# Fitting a minibinder to a DUF5069 protein

The surface this binder covers combines an exposed loop with several helices, where hydrophobic side chains lie among acidic and basic ones. It belongs to a DUF5069 domain-containing protein from Verrucomicrobiota. The binder is a helical protein of 91 residues.

Target sequence: MITFNAPDFTQHPPRSPRVKLGGFVHLPRMLDKARAVVSGNLGEFIFPCPLDQRLFAFTGLKAEEILEEVKKGCSDTEMLSWVLANSNPIRQTWEITTWSDYLSALSAGDIKRHQLFAETIQSLAPARADIFTYFDRLDLDDYVTYYGNAK

Starting binder: QESYKQRAKKRLIKKAKDILKDVDDDLRDDILDKIKDFAEEIIEGGGDEDENYDKIKDFKKELKGADLDKDIVDELIKELYRFFYRLFPSA

In silico complex, binder last:
């Protein structure tokens, strides 16, 4: 049996998409979910989700390859080393930083997407005036999963 | 090997069943069928994100017109938005 820290998402969410590992936003969250897939504890979360697929596209890695490495019981730093060594193309630090800053700042870019975002936040957290980016919304959605609507 | 879209649909239906648990059986089943049909239309319909947003607006109006308490309608609409973002999280 592979032994590692396998989170149970029936009890708490994976790490926020804003958390970085080796400069990659979302990599810790993706690894939490991949580990939960291997241990059967994914709960209501989705792997791979569209954000995971953005990370796959950026690194050239496949979900299957990541799951195989996770099955070995790799730590975060072991997984980072593997990602850096096996990415195609190999990414330089400035590329990782730029990609991460872009994703962290993503928000609605047109009228319809802005309307959808506003209506969603009104439904999930009508008193919040500080939810602007898609990462903010994802953190809010995780909160709602465990605690119901935010005030 | 279930797609992320079908997993999102399963989550929506599970939430809708819980939200509607105390609603009259015939009305509950009718609303659940409508939610299932809506979800498949979004998943399989081939529309772009803008077209699919218009569909969620129309379905929201349909739910508001149903013989359901406002709190139940509000909870269903919440789960529709959560479903939509699981499919189209950033564009």
């Amino acid at each position: 049996m592979i032994t590692f820290n396998a989170p149970d998402f029936t009890q708490h969410p994976p790490r926020s998409p804003r958390v970085k590992l080796g400069g990659f936003v979302h990599l810790p969250r993706m690894l939490d979910k991949a580990r939960a897939v291997v241990s059967g504890n994914l709960g209501e979360f989705i792997f791979p989700c569209p954000l995971d697929q953005r990370l796959f596209a950026f690194t050239g890695l496949k979900a299957e390859e990541i799951l195989e490495e996770v099955k070995k019981g790799c730590s975060d730093t072991e997984m980072l080393s593997w990602v850096l060594a096996n990415s195609n193309p190999i990414r330089q630090t400035w590329e990782i930083t730029t990609w991460s800053d872009y994703l962290s700042a993503l928000s609605a870019g047109d009228i319809k997407r802005h309307q959808l975002f506003a209506e969603t936040i009104q439904s999930l957290a009508p008193a919040r005036a500080d939810i602007f980016t898609y990462f903010d919304r994802l953190d809010l959605d995780d909160y709602v999963t465990y605690y119901g609507n935010a005030k | 090997q279930e797609s992320y879209k079908q997993r999102a649909k399963k989550r929506l239906i599970k939430k809708a069943k819980d939200i509607l648990k105390d609603v009259d059986d015939d009305l509950r089943d009718d609303i659940l069928d409508k939610i299932k049909d809506f979800a498949e239309e979004i998943i399989e319909g081939g529309g772009d994100e803008d077209e699919n947003y218009d569909k969620i607006k129309d379905f929201k109006k349909e739910l508001k017109g149903a013989d359901l308490d406002k709190d139940i309608v509000d909870e269903l609409i919440k789960e529709l938005y959560r479903f939509f973002y699981r499919l189209f999280p950033s564009a």

All structures here, and all verdicts on whether binding strengthens, weakens or holds, come from computation rather than measurement.

Each design makes its swaps in the baseline, the best binder so far. Residues belong to the binder unless marked as the target's.

## Design 1

Problem: In helix 4, Arg82 pairs with target Asp141 and hydrogen-bonds to target Thr145, while Tyr85 lies against target Leu116, Phe117, Thr120, Tyr134 and Arg137. What follows from Arg82 to Lys and Tyr85 to Met?

Solution: Predicted affinity falls sharply, and no reliable pose emerges. Lysine keeps the charge but has fewer hydrogen-bond donors, and methionine lacks the ring and hydroxyl. Either loss could matter.

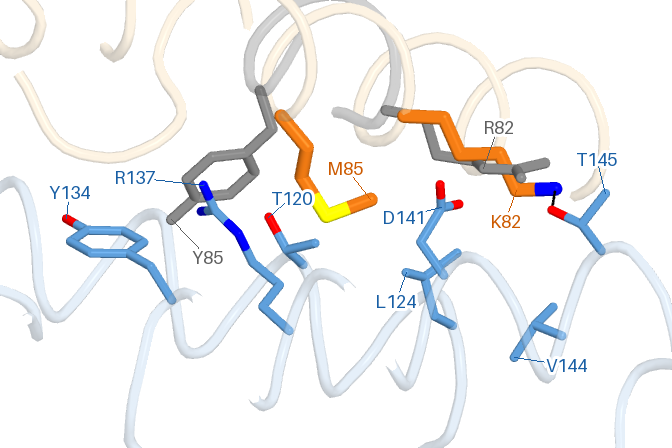
Arg82 to Lys and Tyr85 to Met near target Tyr134, Arg137 and Asp141, with old side chains gray, new ones orange and target residues blue. Only one of the repeated predictions is pictured each time, with dashes for its possible hydrogen bonds; some don't hold up in repeat predictions, and the text doesn't count them.

## Design 2

Problem: Tyr4 in helix 1 rests on target Pro50. Asp50 in helix 3 forms a salt bridge with target Arg113. How do Tyr4 to Leu and Asp50 to Glu fare?

Solution: The pair is computed to be strongly unfavorable. Leu4 touches target Ile46 instead, and Glu50 loses the bridge, although Asp48 picks one up. The longer acid may be poorly placed.

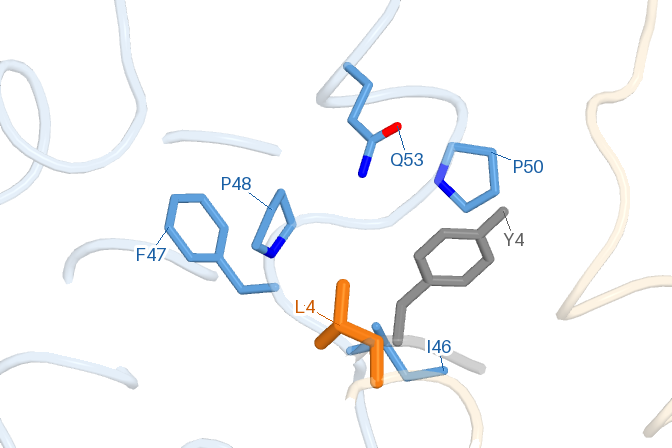
Tyr4 to Leu beside target Ile46 and Pro50.

## Design 3

Problem: Glu49 pairs with target Arg113, Glu75 grazes target Asn149, and Arg82 pairs with target Asp141. What comes of Glu49 to Asp, Glu75 to Leu and Arg82 to Gln?

Solution: The calculation heavily disfavors them and finds no trustworthy complex. Neutral glutamine cannot form a salt bridge, which is one plausible cause.

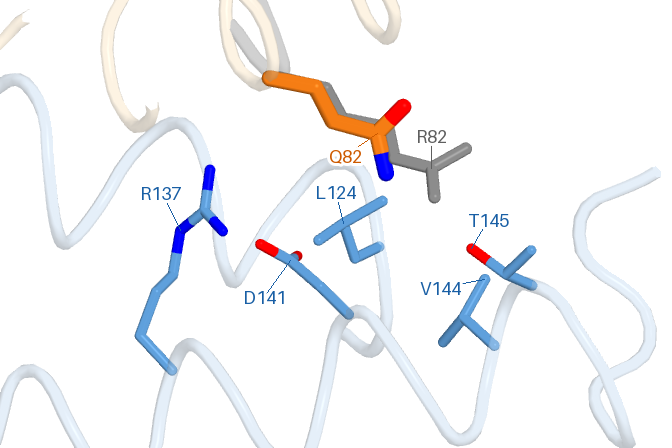
Arg82 to Gln near target Asp141 and Thr145.

## Design 4

Problem: Asp54 and Lys60 in helix 3 pair with target Lys112 and Glu119, respectively. Pro89, in the binder's tail, sits on target Pro50. What do Asp54 to Ala, Lys60 to Glu and Pro89 to Gln do?

Solution: They are predicted to diminish binding greatly. Ala54 has no stable partner, Gln89 only brushes target Arg137, and Glu60 faces the like charge of target Glu119. Lys57 takes over that pairing, apparently without making up the losses.

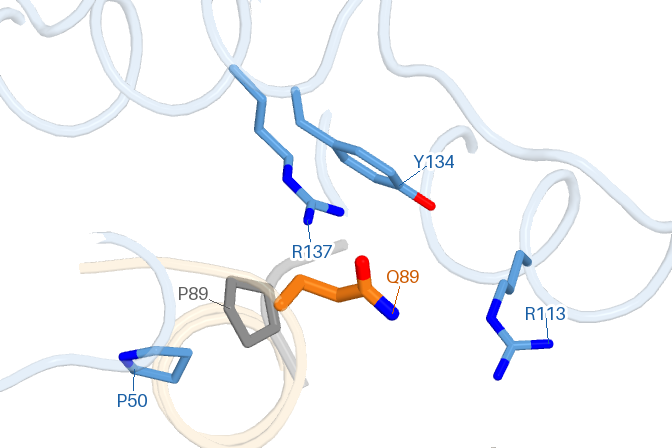
Pro89 to Gln near target Pro50 and Arg137.

## Design 5

Problem: Lys15 has no lasting target contact, while Glu49 and Arg82 pair with target Arg113 and Asp141. Where do Lys15 to Arg, Glu49 to Ala and Arg82 to Tyr lead?

Solution: Predicted affinity falls steeply, leaving no dependable pose. Removing complementary charges from both helix 3 and helix 4 is the likely reason.

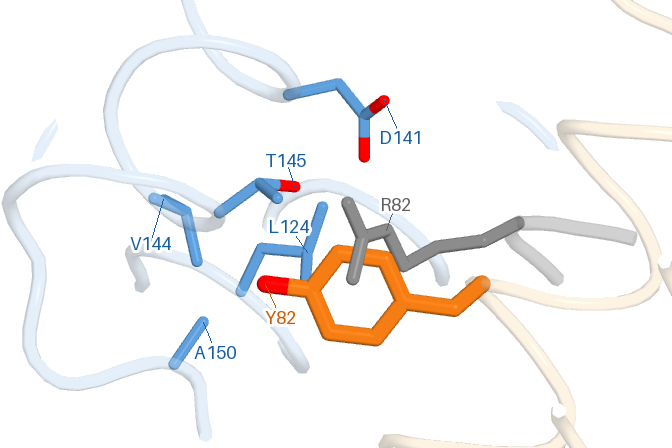
Arg82 to Tyr near target Leu124, Asp141 and Val144.

## Design 6

Problem: Ala8 lightly touches target Ile46. Pro89 contacts target Pro50, and its backbone hydrogen-bonds to target Arg137. What about Ala8 to Val and Pro89 to Gly?

Solution: The design is computed to be unfavorable. Val8 still only skims target Ile46. Gly89 keeps the hydrogen bond but leaves target Pro50, and its flexibility may loosen the tail.

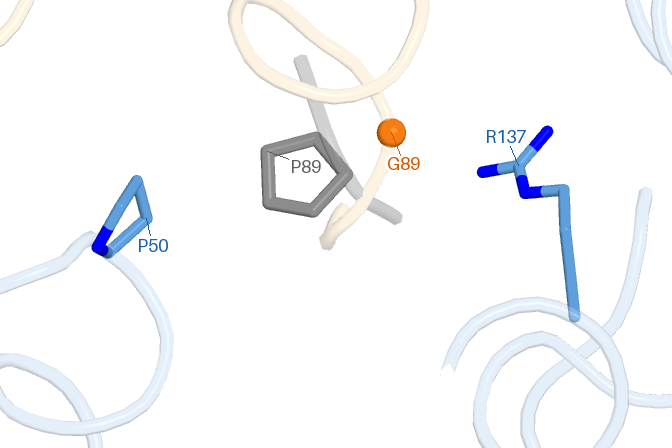
Pro89 to Gly beside target Pro50 and Arg137.

## Design 7

Problem: Arg11 in helix 1 pairs with target Glu44 and hydrogen-bonds to target Thr145. Asp74 grazes target Ser123. How does binding respond to Arg11 to Ser and Asp74 to Gly?

Solution: A large fall in affinity is predicted. Ser11 keeps only a hydrogen bond to target Glu44, and Gly74 makes no steady contact. Serine may cover too little of the target's loop, while glycine could destabilize helix 4.

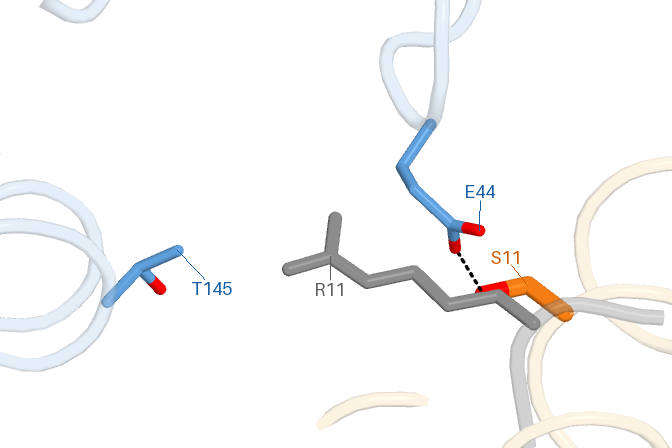
Arg11 to Ser near target Glu44 and Thr145.

## Design 8

Problem: Leu20 has no regular target partner. Lys78 in helix 4 lies on target Leu124 and hydrogen-bonds to target Asn149. What is the effect of Leu20 to Met and Lys78 to Arg?

Solution: The calculation disfavors the pair. Arg78 stays on target Leu124 without the hydrogen bond, and Met20 remains out of contact. The cost could lie at the interface or within the binder's own fold.

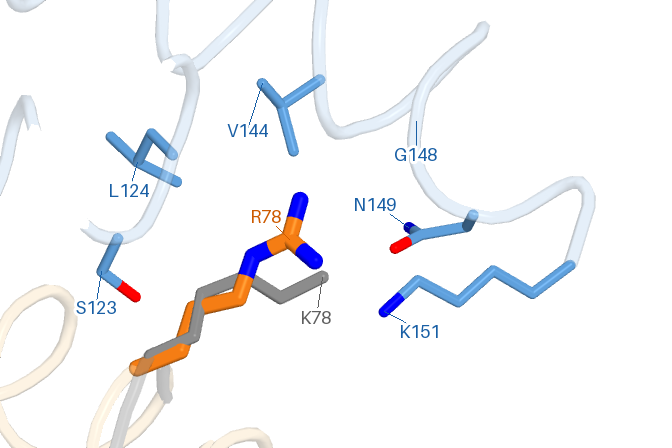
Lys78 to Arg near target Ser123, Leu124 and Asn149.

## Design 9

Problem: Asp50, Lys60 and Arg82 form salt bridges with target Arg113, Glu119 and Asp141, respectively. What happens with Asp50 to Ser, Lys60 to Arg and Arg82 to Pro?

Solution: These swaps are predicted to diminish binding severely, and the placement becomes uncertain. Serine and proline remove charges, and proline probably also distorts helix 4.

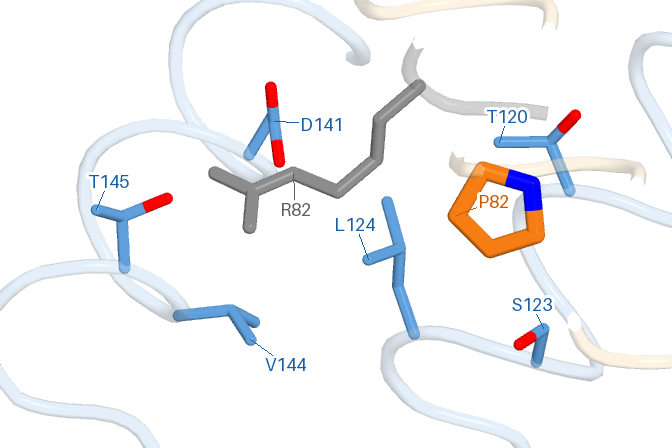
Arg82 to Pro near target Leu124, Asp141 and Thr145.

## Design 10

Problem: Arg11 reaches target Glu44 and Thr145, Lys15 has no steady partner, and Lys78 meets target Leu124 and Asn149. What results from Arg11 to Ile, Lys15 to Arg and Lys78 to Arg?

Solution: Predicted affinity rises, and all three swaps enter the baseline. Ile11 lies against target Glu44 and Ile46, while Arg15 takes over the salt bridge to target Glu44. Arg78 hydrogen-bonds to target Ser123, and Arg7 gains bonds to the backbone of target Gly43 and Phe45.

Helix 1 seems to add hydrophobic contact without giving up charge pairing. Arg15 and Arg78 each appeared in a disfavored design, so context probably matters.

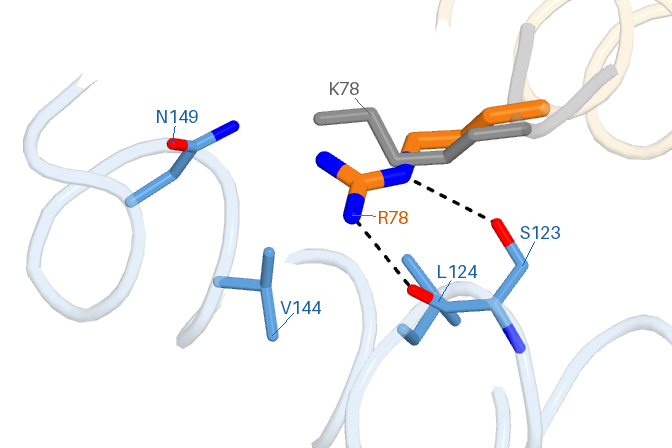
Lys78 to Arg beside target Ser123 and Leu124.

## Design 11

Problem: Arg15 now pairs with target Glu44, Asp50 pairs with target Arg113, and Arg86 touches target Ile46. How do Arg15 to Glu, Asp50 to Asn and Arg86 to Leu perform?

Solution: The combination is computed to be highly unfavorable, with no credible pose. Glu15 would likely repel target Glu44, and Asn50 offers target Arg113 no opposite charge.

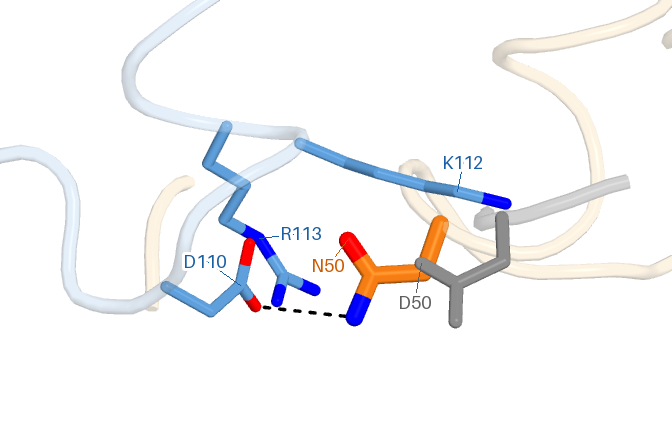
Asp50 to Asn near target Asp110, Lys112 and Arg113.

## Design 12

Problem: Glu49 and Asp54 pair with target Arg113 and Lys112. Tyr81 covers target Leu116, Glu119, Thr120 and Ser123. What do Glu49 to Arg, Asp54 to Glu and Tyr81 to Phe bring?

Solution: Predicted affinity falls. Glu54 keeps its bridge, and Phe81 keeps most of its packing. Arg49 pairs with target Asp110 but crowds the like-charged target Arg113, which also loses Asp50 as a partner. That disruption may explain the decline.

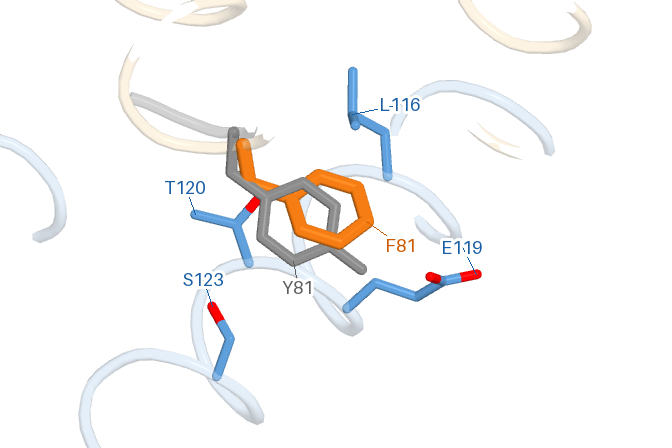
Tyr81 to Phe against target Leu116, Glu119, Thr120 and Ser123.

## Design 13

Problem: Tyr4 rests on target Pro50, and Asp18, further along helix 1, has no stable target contact. What is expected from Tyr4 to His and Asp18 to Asn?

Solution: The pair is predicted to boost binding, and both swaps join the baseline. His4 settles against target Ile46 and Pro48, where a smaller ring may fit well. Asn18 stays out of contact, but removing a negative charge could also help.

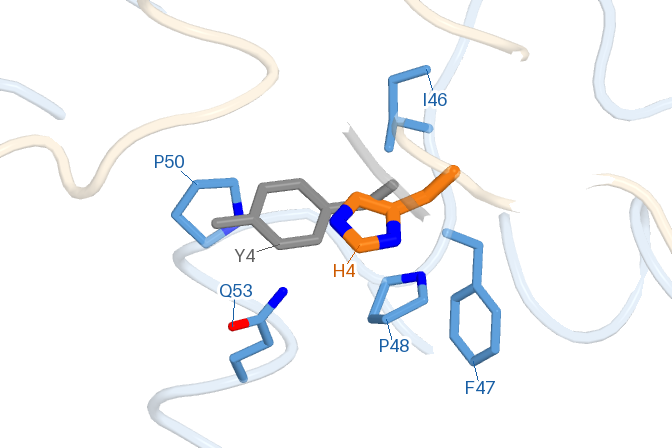
Tyr4 to His near target Ile46, Pro48 and Pro50.

## Design 14

Problem: At the tail's end, Ser90 contacts target Tyr134 and bonds to it through the backbone, while Ala91 touches target Leu106 and Tyr134. What follows from Ser90 to Asp and Ala91 to Asn?

Solution: This design is disfavored by the calculation. Asp90 loses the hydrogen bond, and Asn91 makes only glancing contacts. Larger polar residues appear to suit this partly hydrophobic patch less well.

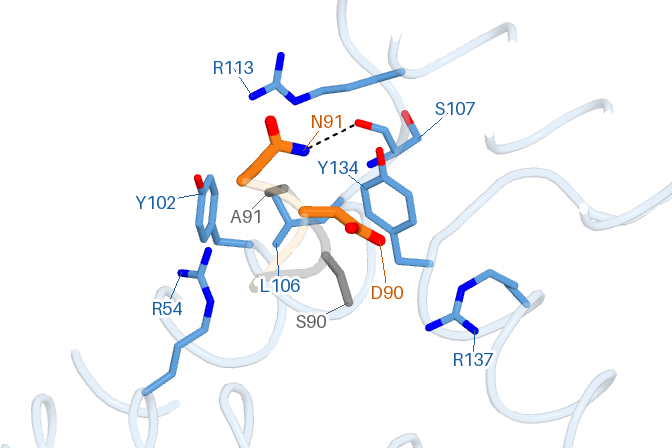
Ser90 to Asp and Ala91 to Asn near target Leu106 and Tyr134.

## Design 15

Problem: Lys14 pairs with target Glu44, and both Glu49 and Asp50 pair with target Arg113. How do Lys14 to Glu, Glu49 to Gln and Asp50 to Glu affect binding?

Solution: They are predicted to diminish it. Glu14 disengages, while Gln49 and Glu50 still touch target Arg113 and Lys112, respectively, without salt bridges. The missing charge pairs probably account for the loss.

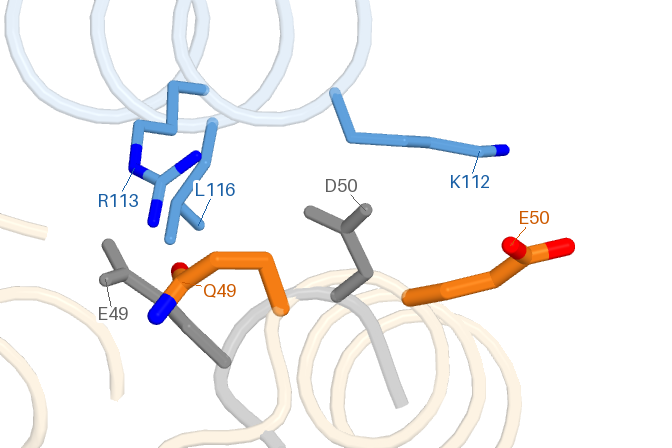
Glu49 to Gln and Asp50 to Glu near target Lys112 and Arg113, with the old binder overlaid on the new pose.

## Design 16

Problem: Asp54 pairs with target Lys112, and Arg86 touches target Ile46. Tyr85 spans target Leu116, Thr120, Tyr134 and Arg137 and hydrogen-bonds to the backbone of target Phe117. What about Asp54 to Glu, Tyr85 to Leu and Arg86 to Lys?

Solution: The set is computed to be unfavorable. Lys86 gains a bridge to target Asp141, but Glu54 loses its own. Leu85 reaches only target Arg137 and Asp141, suggesting that it cannot fill the tyrosine's site.

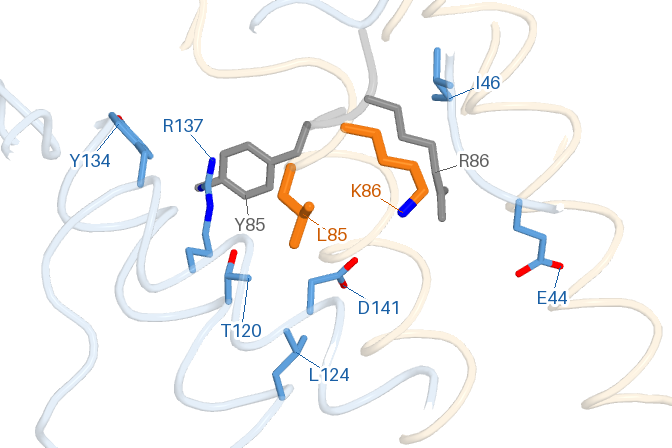
Tyr85 to Leu and Arg86 to Lys near target Ile46, Arg137 and Asp141.

## Design 17

Problem: Arg7 touches target Leu42 and Ile46 and bonds to the backbone of that loop. Glu49 pairs with target Arg113, and Tyr85 bonds to target Phe117. Where do Arg7 to Asn, Glu49 to Lys and Tyr85 to Leu lead?

Solution: Predicted affinity falls a long way. Asn7 retains only target Ile46, Lys49 turns to target Asp110, and Leu85 again lacks the hydrogen bond. Weakening all three contacting helices at once probably compounds the damage.

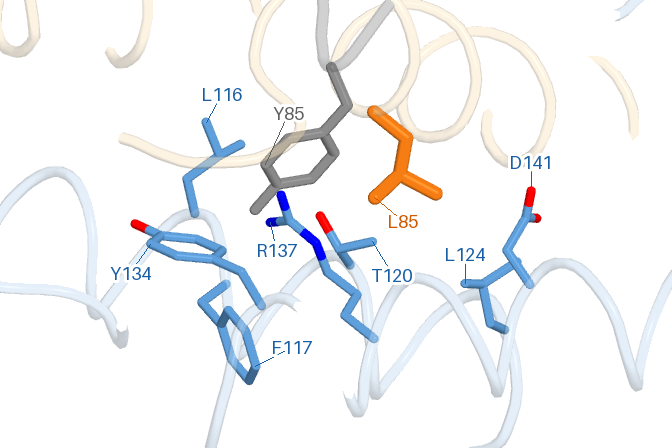
Tyr85 to Leu near target Phe117, Thr120 and Arg137.

## Design 18

Problem: His4 lies on target Ile46 and Pro48, while Glu49 and Asp50 share target Arg113. What comes of His4 to Leu, Glu49 to Asp and Asp50 to Gln?

Solution: The calculation strongly disfavors the design. Leu4 trades target Pro48 for Pro50. Asp49 keeps its bridge, but Gln50 cannot and hydrogen-bonds to target Asp110 instead. As in design 2, leucine at position 4 coincides with a lost bridge at position 50, so either could be responsible.

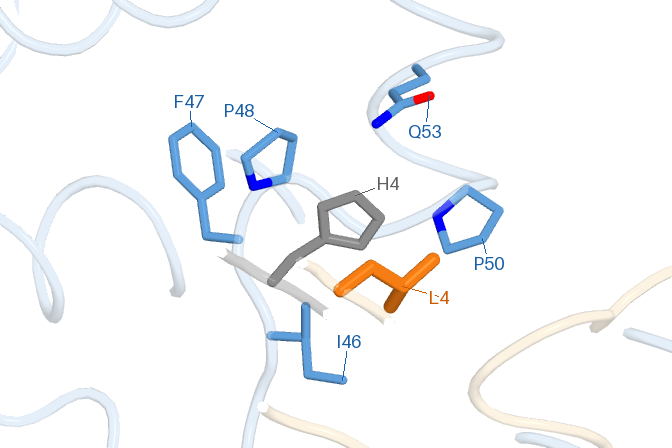
His4 to Leu near target Ile46, Pro48 and Pro50.

## What this target wants

The best binder overall is design 13, which carries Tyr4 to His, Arg11 to Ile, Lys15 to Arg, Asp18 to Asn and Lys78 to Arg. Its interface is modelled with confidence, and its predicted affinity exceeds that of the starting binder.

Final binder: QESHKQRAKKILIKRAKNILKDVDDDLRDDILDKIKDFAEEIIEGGGDEDENYDKIKDFKKELKGADLDKDIVDELIRELYRFFYRLFPSA

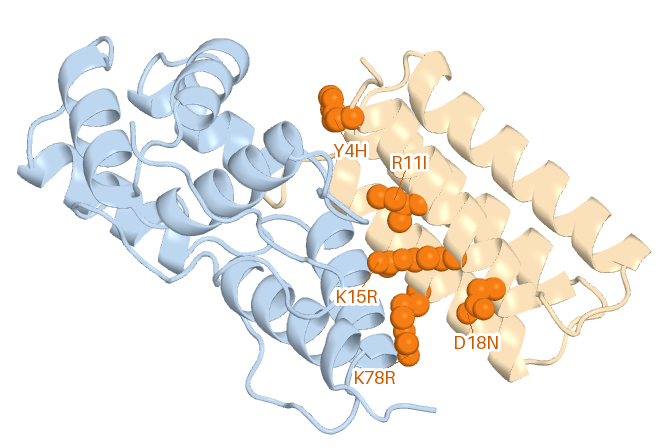
The final complex, with the target pale blue, the binder pale orange and side chains that differ from the start as orange spheres.

Because no swap is tested alone, these preferences are inferred from combinations. In helix 4, the predictions favor Arg82 opposite target Asp141 and Thr145; every design replacing it lacks a reliable pose. They also favor Tyr85, whose ring packs broadly while its hydroxyl can reach the target's backbone. Tyr81 and Phe84 cover target Leu116.

In helix 3, the predictions favor acids at positions 49, 50 and 54, facing target Lys112 and Arg113, and a positive residue at 60, facing target Glu119. Length seems to count too, since glutamate at 50 loses the bridge that aspartate makes.

Along the target's loop, they favor a compact ring at position 4, a long hydrogen-bond donor at 7, a hydrophobic side chain at 11 and positive charges at 14 and 15 beside target Glu44. In the tail, they favor Pro89 followed by small residues.

The changes to avoid, by these predictions, are breaking charge pairs without replacing them, setting like charges together, trading Tyr85 for a nonaromatic side chain, and putting proline or glycine into helix 4.